Mutating a minibinder against a molybdopterin oxidoreductase

The target is a molybdopterin oxidoreductase from a Clostridiales bacterium, or possibly one domain of it.

Target sequence: MKLICIKCPRGCEITVEGESITGNACPRGLEYAKEEMICPMRTVTYLAKSSYGIVPVKTDRDVPKADISKVVDEISKLQLGKVQIGDVVIKNILGLDANVVVTGEPYQE

Starting binder sequence: GKYRFYNLNVEKESGEEVEKVFRFPIEVSAEEIVDKIMEFVKDIDMKSISIAEYDPKKGSAKQIYFRRGEEVSSLEELKEKILKQIKEWWNQ

This is the structural model for those sequences.
Amino acid sequence: MKLICIKCPRGCEITVEGESITGNACPRGLEYAKEEMICPMRTVTYLAKSSYGIVPVKTDRDVPKADISKVVDEISKLQLGKVQIGDVVIKNILGLDANVVVTGEPYQE
Amino acid sequence: GKYRFYNLNVEKESGEEVEKVFRFPIEVSAEEIVDKIMEFVKDIDMKSISIAEYDPKKGSAKQIYFRRGEEVSSLEELKEKILKQIKEWWNQ
């Protein structure tokens, strides 16, 4: 796999084969390649069901991009009662070290 | 239900997040929805945007994420991709 390093103006071409990383001219290129290989992290923003309407929610920490579909599946299963902004409605979702929190008032369907 | 809901989370280059919920009657066009979204984001120094849609006809939500320099390179491209995505969701 080949990457172009964006950490400095040189734009080194980096080759990644298994755990081998070559082609970088500086330590920042090596660090960049490792970050791109491990996993991109993203906030999940969503809407949950409740007895009082549709509730806007988000994760309070980024989760791996590869896990977003599983995260939204779990949120889709919720049937919340009365909530307030800031409430944690799922703690440590899927063991990902992120909570799902309420970000707004319920909106009537 | 009578309304579609959009939950937006915009991350600025600073790391600050700005959140907005839109509510639209179901007869409002995808073009008008996108125009409102773009009006909201045009003056934000946006790094990324997350958009969730709740569709009362389906009883479910969908979401998509765009990051500057990855999924989109300009506000014009962002507008086109959001419009395409909403139309795809409606056509499912």
């Amino acid at each position: 796999m080949k990457l172009i390093c964006i950490k400095c103006p040189r734009g080194c071409e980096i080759t990644v084969e298994g755990e081998s990383i070559t082609g970088n001219a500086c330590p920042r290129g090596l660090e960049y390649a490792k970050e791109e290989m491990i996993c991109p992290m993203r906030t999940v923003t969503y809407l949950a069901k409740s007895s009082y309407g549709i509730v806007p929610v988000k994760t309070d920490r980024d989760v791996p991009k590869a896990d977003i579909s599983k995260v939204v599946d779990e949120i889709s299963k919720l049937q919340l009662g009365k909530v307030q902004i800031g409430d944690v409605v799922i703690k440590n979702i899927l063991g990902l070290d992120a909570n799902v929190v309420v970000t707004g008032e319920p909106y009537q369907e | 239900g009578k309304y579609r809901f959009y939950n937006l989370n915009v991350e600025k280059e600073s790391g600050e997040e700005v959140e907005k919920v839109f509510r639209f009657p179901i007869e409002v066009s995808a073009e008008e929805i996108v125009d409102k979204i773009m009006e909201f984001v045009k003056d934000i120094d946006m790094k990324s945007i997350s958009i969730a849609e709740y569709d009362p006809k389906k009883g479910s939500a969908k979401q998509i994420y765009f990051r500057r320099g990855e999924e989109v390179s300009s506000l014009e491209e962002l507008k086109e991709k959001i419009l395409k995505q909403i139309k795809e969701w409606w056509n499912q």

Every structure and every binding outcome described here is a computational prediction, not a measurement.

Step 1. The starting design is the baseline for Y3L, A61L and Q63L. On binder strand 1, Y3 only grazes target Q108; on strand 4, A61 and Q63 both rest against target Y46, and A61 also makes a backbone hydrogen bond to it. The modelled interaction gets much weaker, with no reliable placement of the binder. Disturbed packing around Y46 is a plausible cause, but the three mutations cannot be separated.

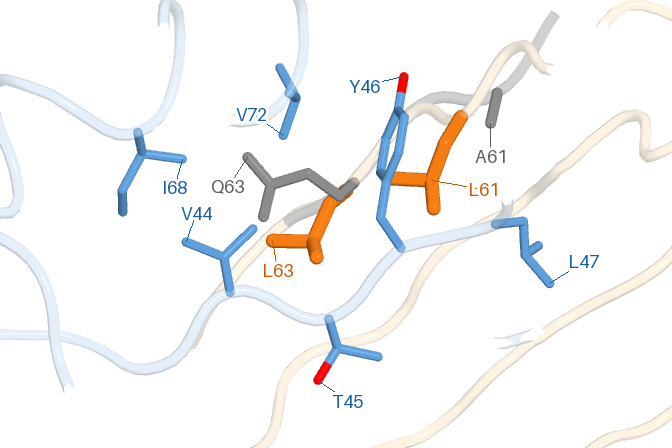
Q63L and A61L near target T45, Y46 and V72, with old side chains in gray, new ones in orange and target residues in blue. The close-ups each come from a single predicted structure, whose polar contacts are dashed; the text counts only contacts that most of the models share.

Step 2. E19D shortens an acidic side chain on binder strand 2 that forms a salt bridge with target K58 and touches target T103. This is predicted to be helpful and becomes the baseline. D19 keeps both contacts and also packs against K58. Binder N7 gains a hydrogen bond to the backbone of target V57, and binder S50 bonds to target T45, although some packing is lost elsewhere. The shorter acid may let the strands settle into better hydrogen-bonding positions.

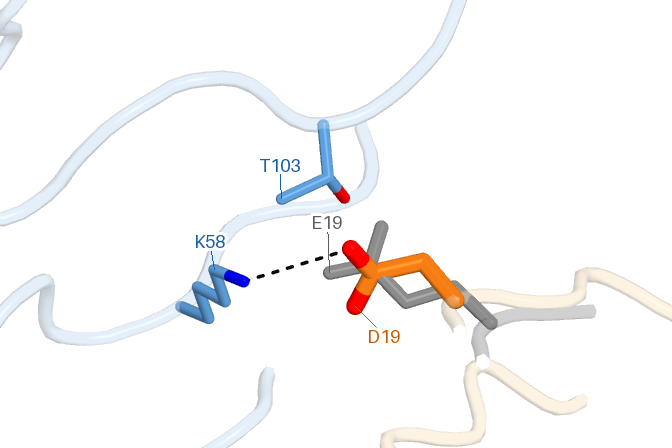
E19D beside target K58 and T103.

Step 3. D19S replaces that aspartate, which contacts target K58 and T103, with a small neutral residue. The prediction is that this is very harmful. S19 loses the salt bridge and hardly reaches T103, and the backbone hydrogen bond from binder G59 to target K49 goes too. Since the mutation comes alone, it suggests that a negative charge here helps anchor the binder.

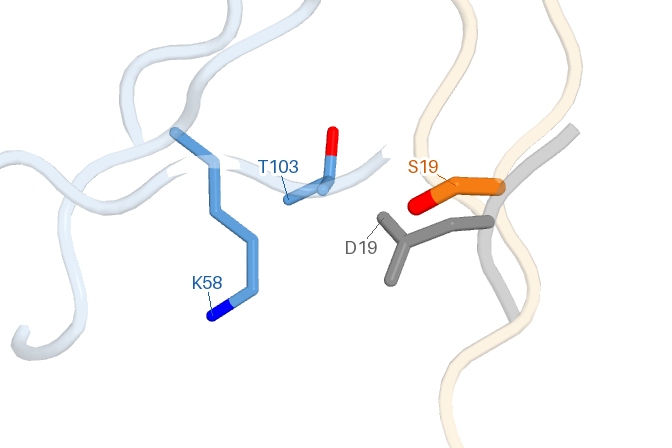
D19S with target K58 and T103.

Step 4. K2R, V21F and E71F come together. Binder V21, on strand 2, sits against target P56 and Y107; in the binder's loops, K2 brushes target E109 and E71 forms a salt bridge with target R42. The modelled interaction weakens greatly. The binder shifts, leaving F21 just touching target I4 and F71 against target L47 and K49, while binder S50 lets go of target T45. Phenylalanine may be too large for the valine's site, though the lost salt bridge could also matter.

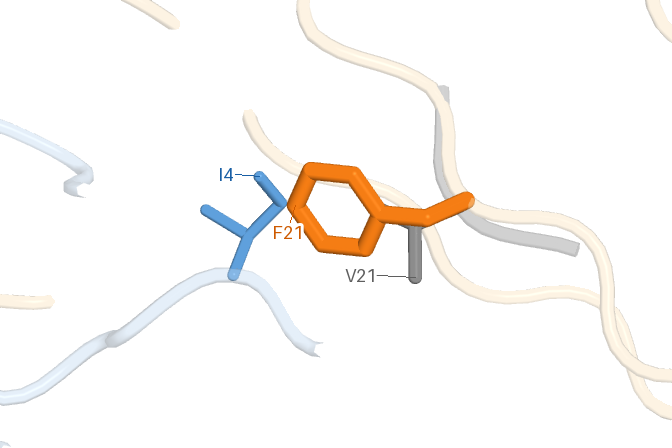
V21F and target I4.

Step 5. The mutations are F5I, E17L and Y54F. Binder F5, on strand 1, lies against target Y107 and Q108, and E17, on strand 2, pairs with target K58. Binder Y54, on strand 3, touches target L47 and I54 and hydrogen-bonds to target E109. The set is predicted to be very harmful, and no dependable complex emerges. Removing both a charge and a hydrogen-bonding hydroxyl may be too costly, but their shares are unknown.

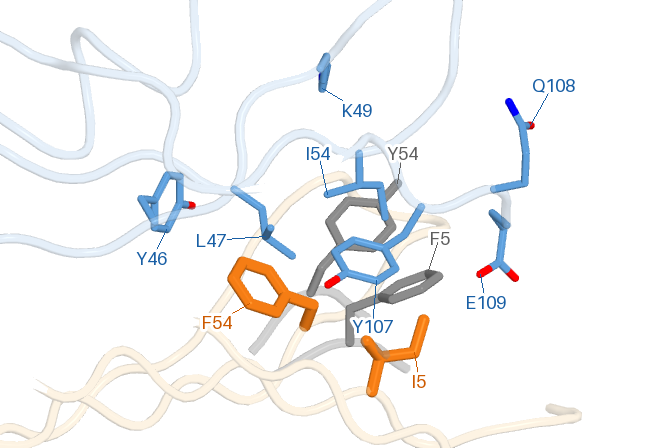
Y54F and F5I among target L47, I54, Y107 and E109.

Step 6. F5R puts a charge where the binder's ring meets target Y107 and Q108, and Q63W enlarges the residue lying against target Y46 and V72. A much weaker modelled interaction results, with the binder's position uncertain. Arginine probably suits these largely nonpolar surroundings poorly, and tryptophan may not fit; either could be enough.

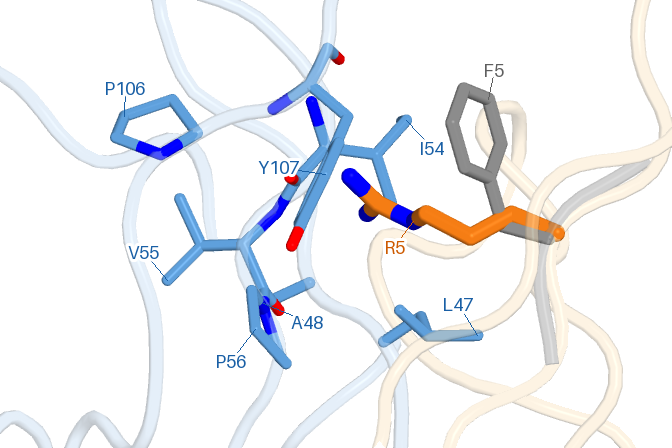
F5R near target L47, I54, P56 and Y107.

Step 7. F5L is combined with N7Q and S50N. Binder F5 contacts target Y107 and Q108, while its strand neighbour N7 hydrogen-bonds to the target backbone at Y46 and V57. Binder S50, on strand 3, bonds to the backbone and side chain of target T45. Together they are predicted to do great harm, leaving no trustworthy pose. One suspect is the extra length of glutamine, since bonds to a backbone demand precise geometry.

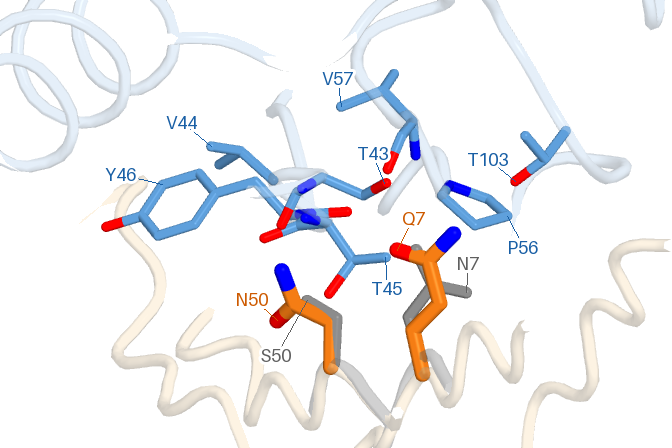
N7Q and S50N facing target T45, Y46 and V57.

Step 8. Here S50N joins G59K and Q63S. In the baseline, binder S50 bonds to target T45, G59 on strand 4 makes a backbone hydrogen bond to target K49, and Q63 touches target Y46 and V72. The modelled interaction gets weaker. N50 bonds to the backbone of target T43 instead, K59 keeps the backbone bond, and S63 retains only Y46. Binder Y54 also comes off target L47. A lysine so close to target K49 may be unfavorable, but nothing isolates that effect.

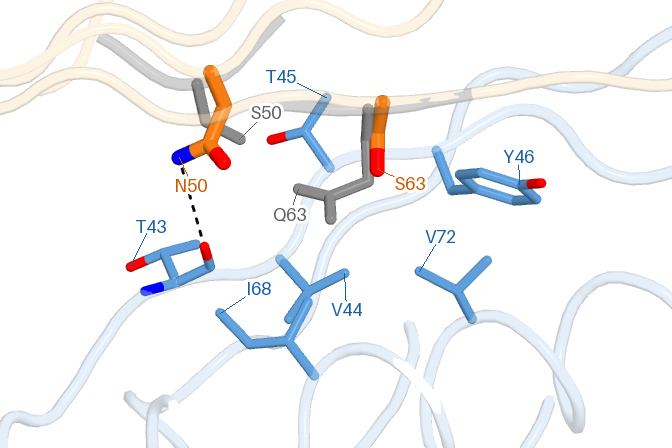
S50N and Q63S with target T43, T45, Y46 and V72.

Step 9. N9D turns an amide on binder strand 1, resting against target T45, into an acid of nearly the same shape. This alone is predicted to be very harmful, and the binder can no longer be placed with confidence. The likely difficulty is partly burying a charge, or losing the amide's ability to donate hydrogen bonds.

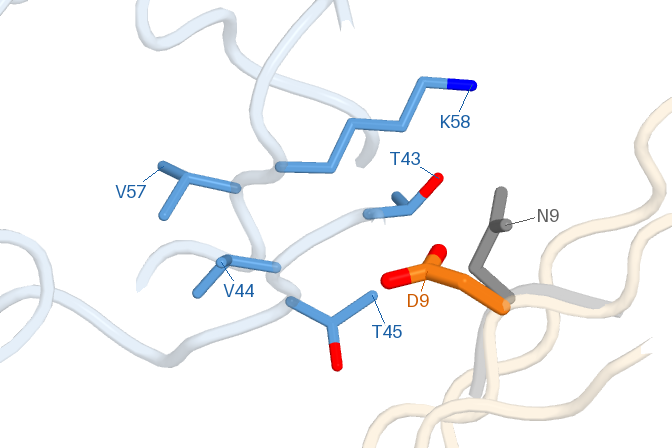
N9D near target T43, T45 and K58.

Step 10. E53K reverses a charge on binder strand 3 that makes only glancing contact with target L47. The result is a weaker modelled interaction. K53 skims target Y46 and the binder moves, gaining packing around target I54 and E109 but losing the hydrogen bonds from binder S50 to target T45. The effect seems indirect, as the residue's own contacts do not explain it.

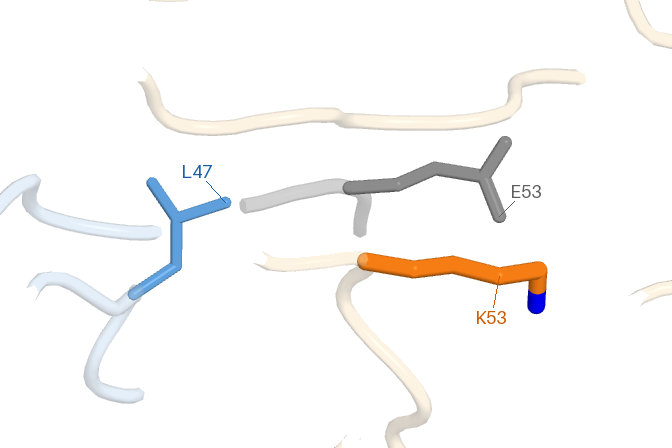
E53K beside target L47.

Step 11. N9D is paired with Q63T, altering the binder residues that touch target T45 and target Y46 and V72, respectively. The modelled interaction gets much weaker, and no convincing pose appears. N9D did as much by itself, so this says little about threonine at 63 beyond its failure to compensate.

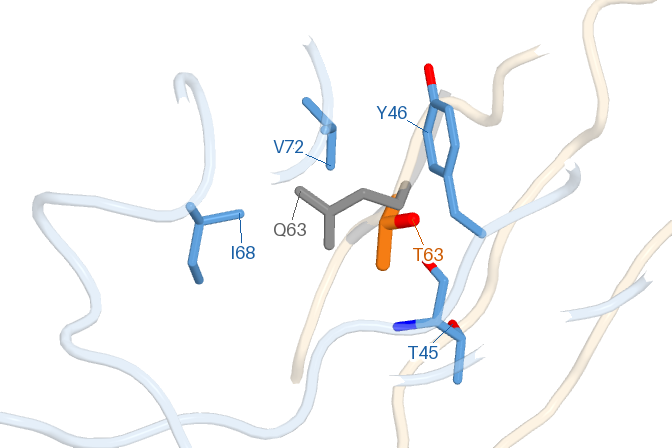
Q63T among target T45, Y46, I68 and V72.

Step 12. K2R and L8F alter two marginal contacts: binder K2 grazes target E109, and L8, on strand 1, grazes target T45. The pair is predicted to be harmful. Both new side chains remain peripheral, but binder N9 loses its packing against T45. Perhaps the bulkier F8 nudges its neighbour, though the contacts offer little firm explanation.

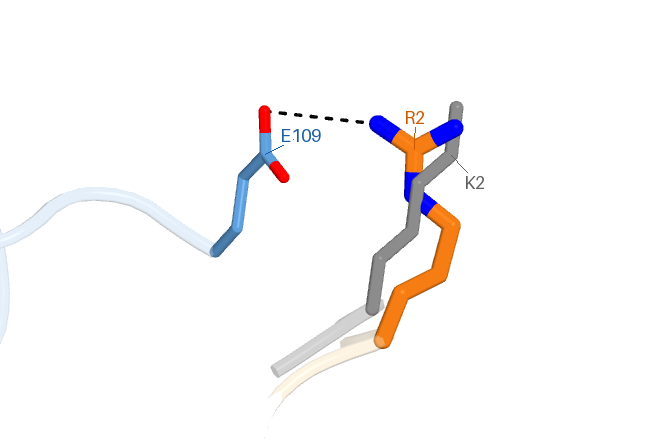
K2R next to target E109.

Step 13. F5L and Q63S shrink two binder side chains, the first lying against target Y107 and Q108, the second against target Y46 and V72. The modelled interaction gets stronger, and both join E19D in the baseline. L5 now nestles among target L47, I54 and Y107, and S63 hydrogen-bonds to the backbone of target T45. Binder Y3 also gains contact with target E109, and binder R23 bonds to the backbone of target Q108. Leucine may fit this hydrophobic patch better than a flat ring, though the credit belongs to the pair. Each appeared earlier in a losing combination, where its companions may have masked a benefit.

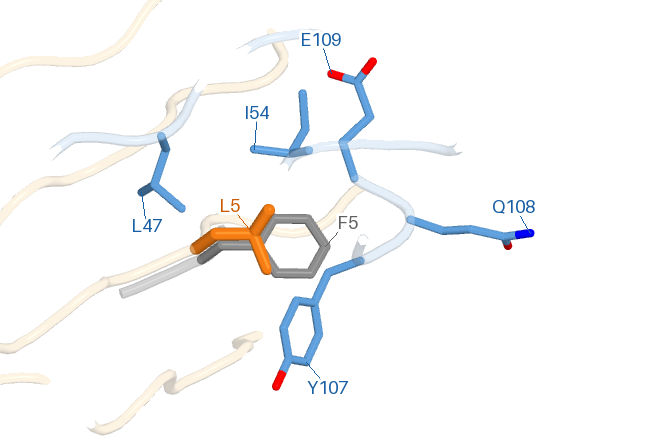
F5L among target L47, I54, Y107 and Q108.

Step 14. E17D, A61K and Y65L are applied together. Binder E17 pairs with target K58, A61 packs and bonds with target Y46, and Y65, on strand 4, lies against target R42 and T43. The combination is predicted to be very harmful and gives no reliable complex. A shorter acid might fall short of K58, lysine might crowd Y46, or leucine might cover less of the target loop; these cannot be told apart.

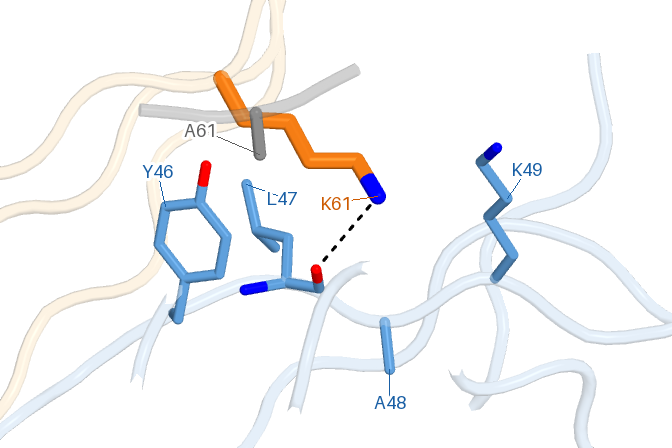
A61K near target Y46, L47 and K49.

Step 15. A52L enlarges a small residue on binder strand 3 that is tucked against target T45, Y46 and L47. The modelled interaction weakens sharply, and the binder finds no well-defined position. There is probably room for little more than a methyl group, so added hydrophobic bulk would hold the two surfaces apart.

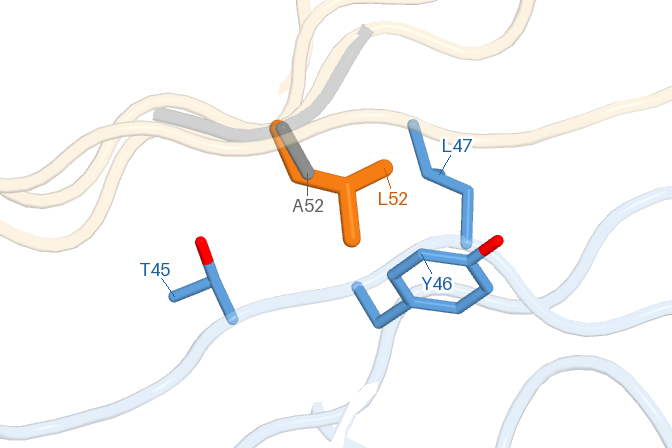
A52L facing target T45, Y46 and L47.

Step 16. R23F and K62D replace two positive residues. Binder R23, on strand 2, hydrogen-bonds to the backbone of target Q108, while K62, on strand 4, scarcely touches target Y46. The predicted harm is large, with no credible pose to inspect. Phenylalanine cannot supply arginine's hydrogen bond, which may be part of the cause, but the charge reversal could also contribute.

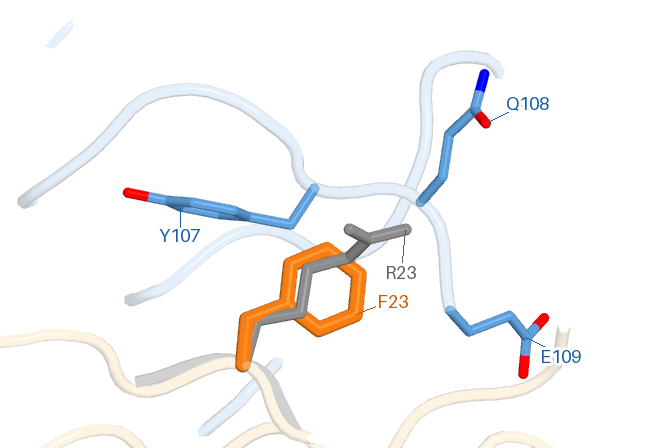
R23F near target Y107, Q108 and E109.

Step 17. D19E, S50N and K62R are all fairly conservative. Binder D19 contacts target K58 and T103, S50 hydrogen-bonds to target T45, and K62 brushes target Y46. The set is predicted to be helpful and becomes the baseline. E19 keeps the salt bridge and the T103 contact, N50 rests on T45 without the serine's hydrogen bonds, and R62 stays peripheral. Binder N7 gains packing on T45 and binder S63 on Y46, while other contacts go, including the bond from N7 to target V57. These exchanges do not clearly explain the gain. Since this undoes step 2, the preferred acid at 19 may depend on the surrounding sequence.

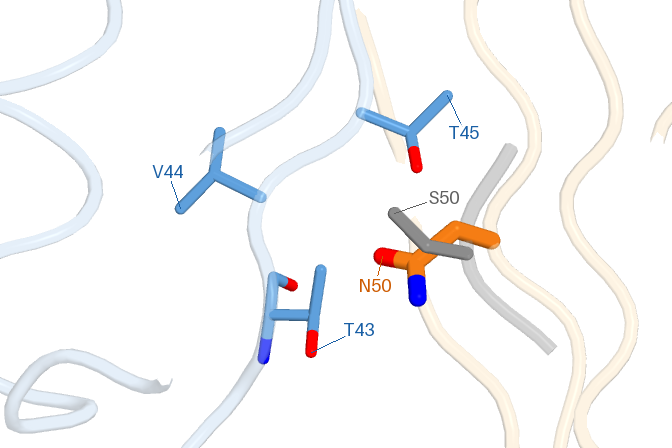
S50N beside target T43, V44 and T45.

The design from step 17 is the best overall. It differs from the start by F5L, S50N, K62R and Q63S, and its confidently modelled interface is predicted to be much stronger.

Final binder sequence: GKYRLYNLNVEKESGEEVEKVFRFPIEVSAEEIVDKIMEFVKDIDMKSINIAEYDPKKGSARSIYFRRGEEVSSLEELKEKILKQIKEWWNQ

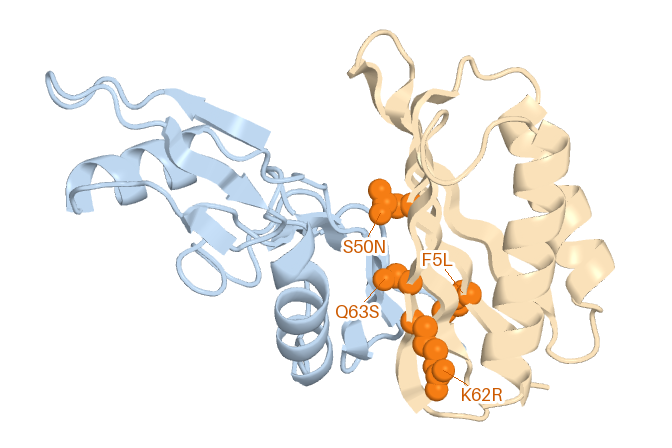
The final complex, with the target in pale blue, the binder in pale orange and side chains that differ from the start as orange spheres.

The predictions favor a binder whose strands lie close against the target strand running through T45, Y46 and L47. That means neutral asparagines at binder positions 7 and 9, an alanine at 52, and backbone hydrogen bonds from binder G59 and A61 to target K49 and Y46. Serine at 63 and asparagine at 50 suit this surface in the best design, although both also occur in losing combinations.

Around target L47, I54, P56 and Y107, the favored binder side chains are moderately sized hydrophobic ones, leucine at 5 and valine at 21, with a tyrosine at 54 that also hydrogen-bonds to target E109. Target K58 is best met by acids at binder positions 17 and 19, with either aspartate or glutamate serving at 19. At the edges, binder R23 reaches the backbone of target Q108, and binder Y65 and E70 engage target R42.

The clearest things to avoid, because each is predicted to hurt on its own, are swapping the acid at binder position 19 for serine, introducing an acid at 9, enlarging 52 to leucine and reversing the charge at 53. Larger residues at 7, 21, 61 and 63 also look unfavorable in the models, but that evidence comes only from combined mutations.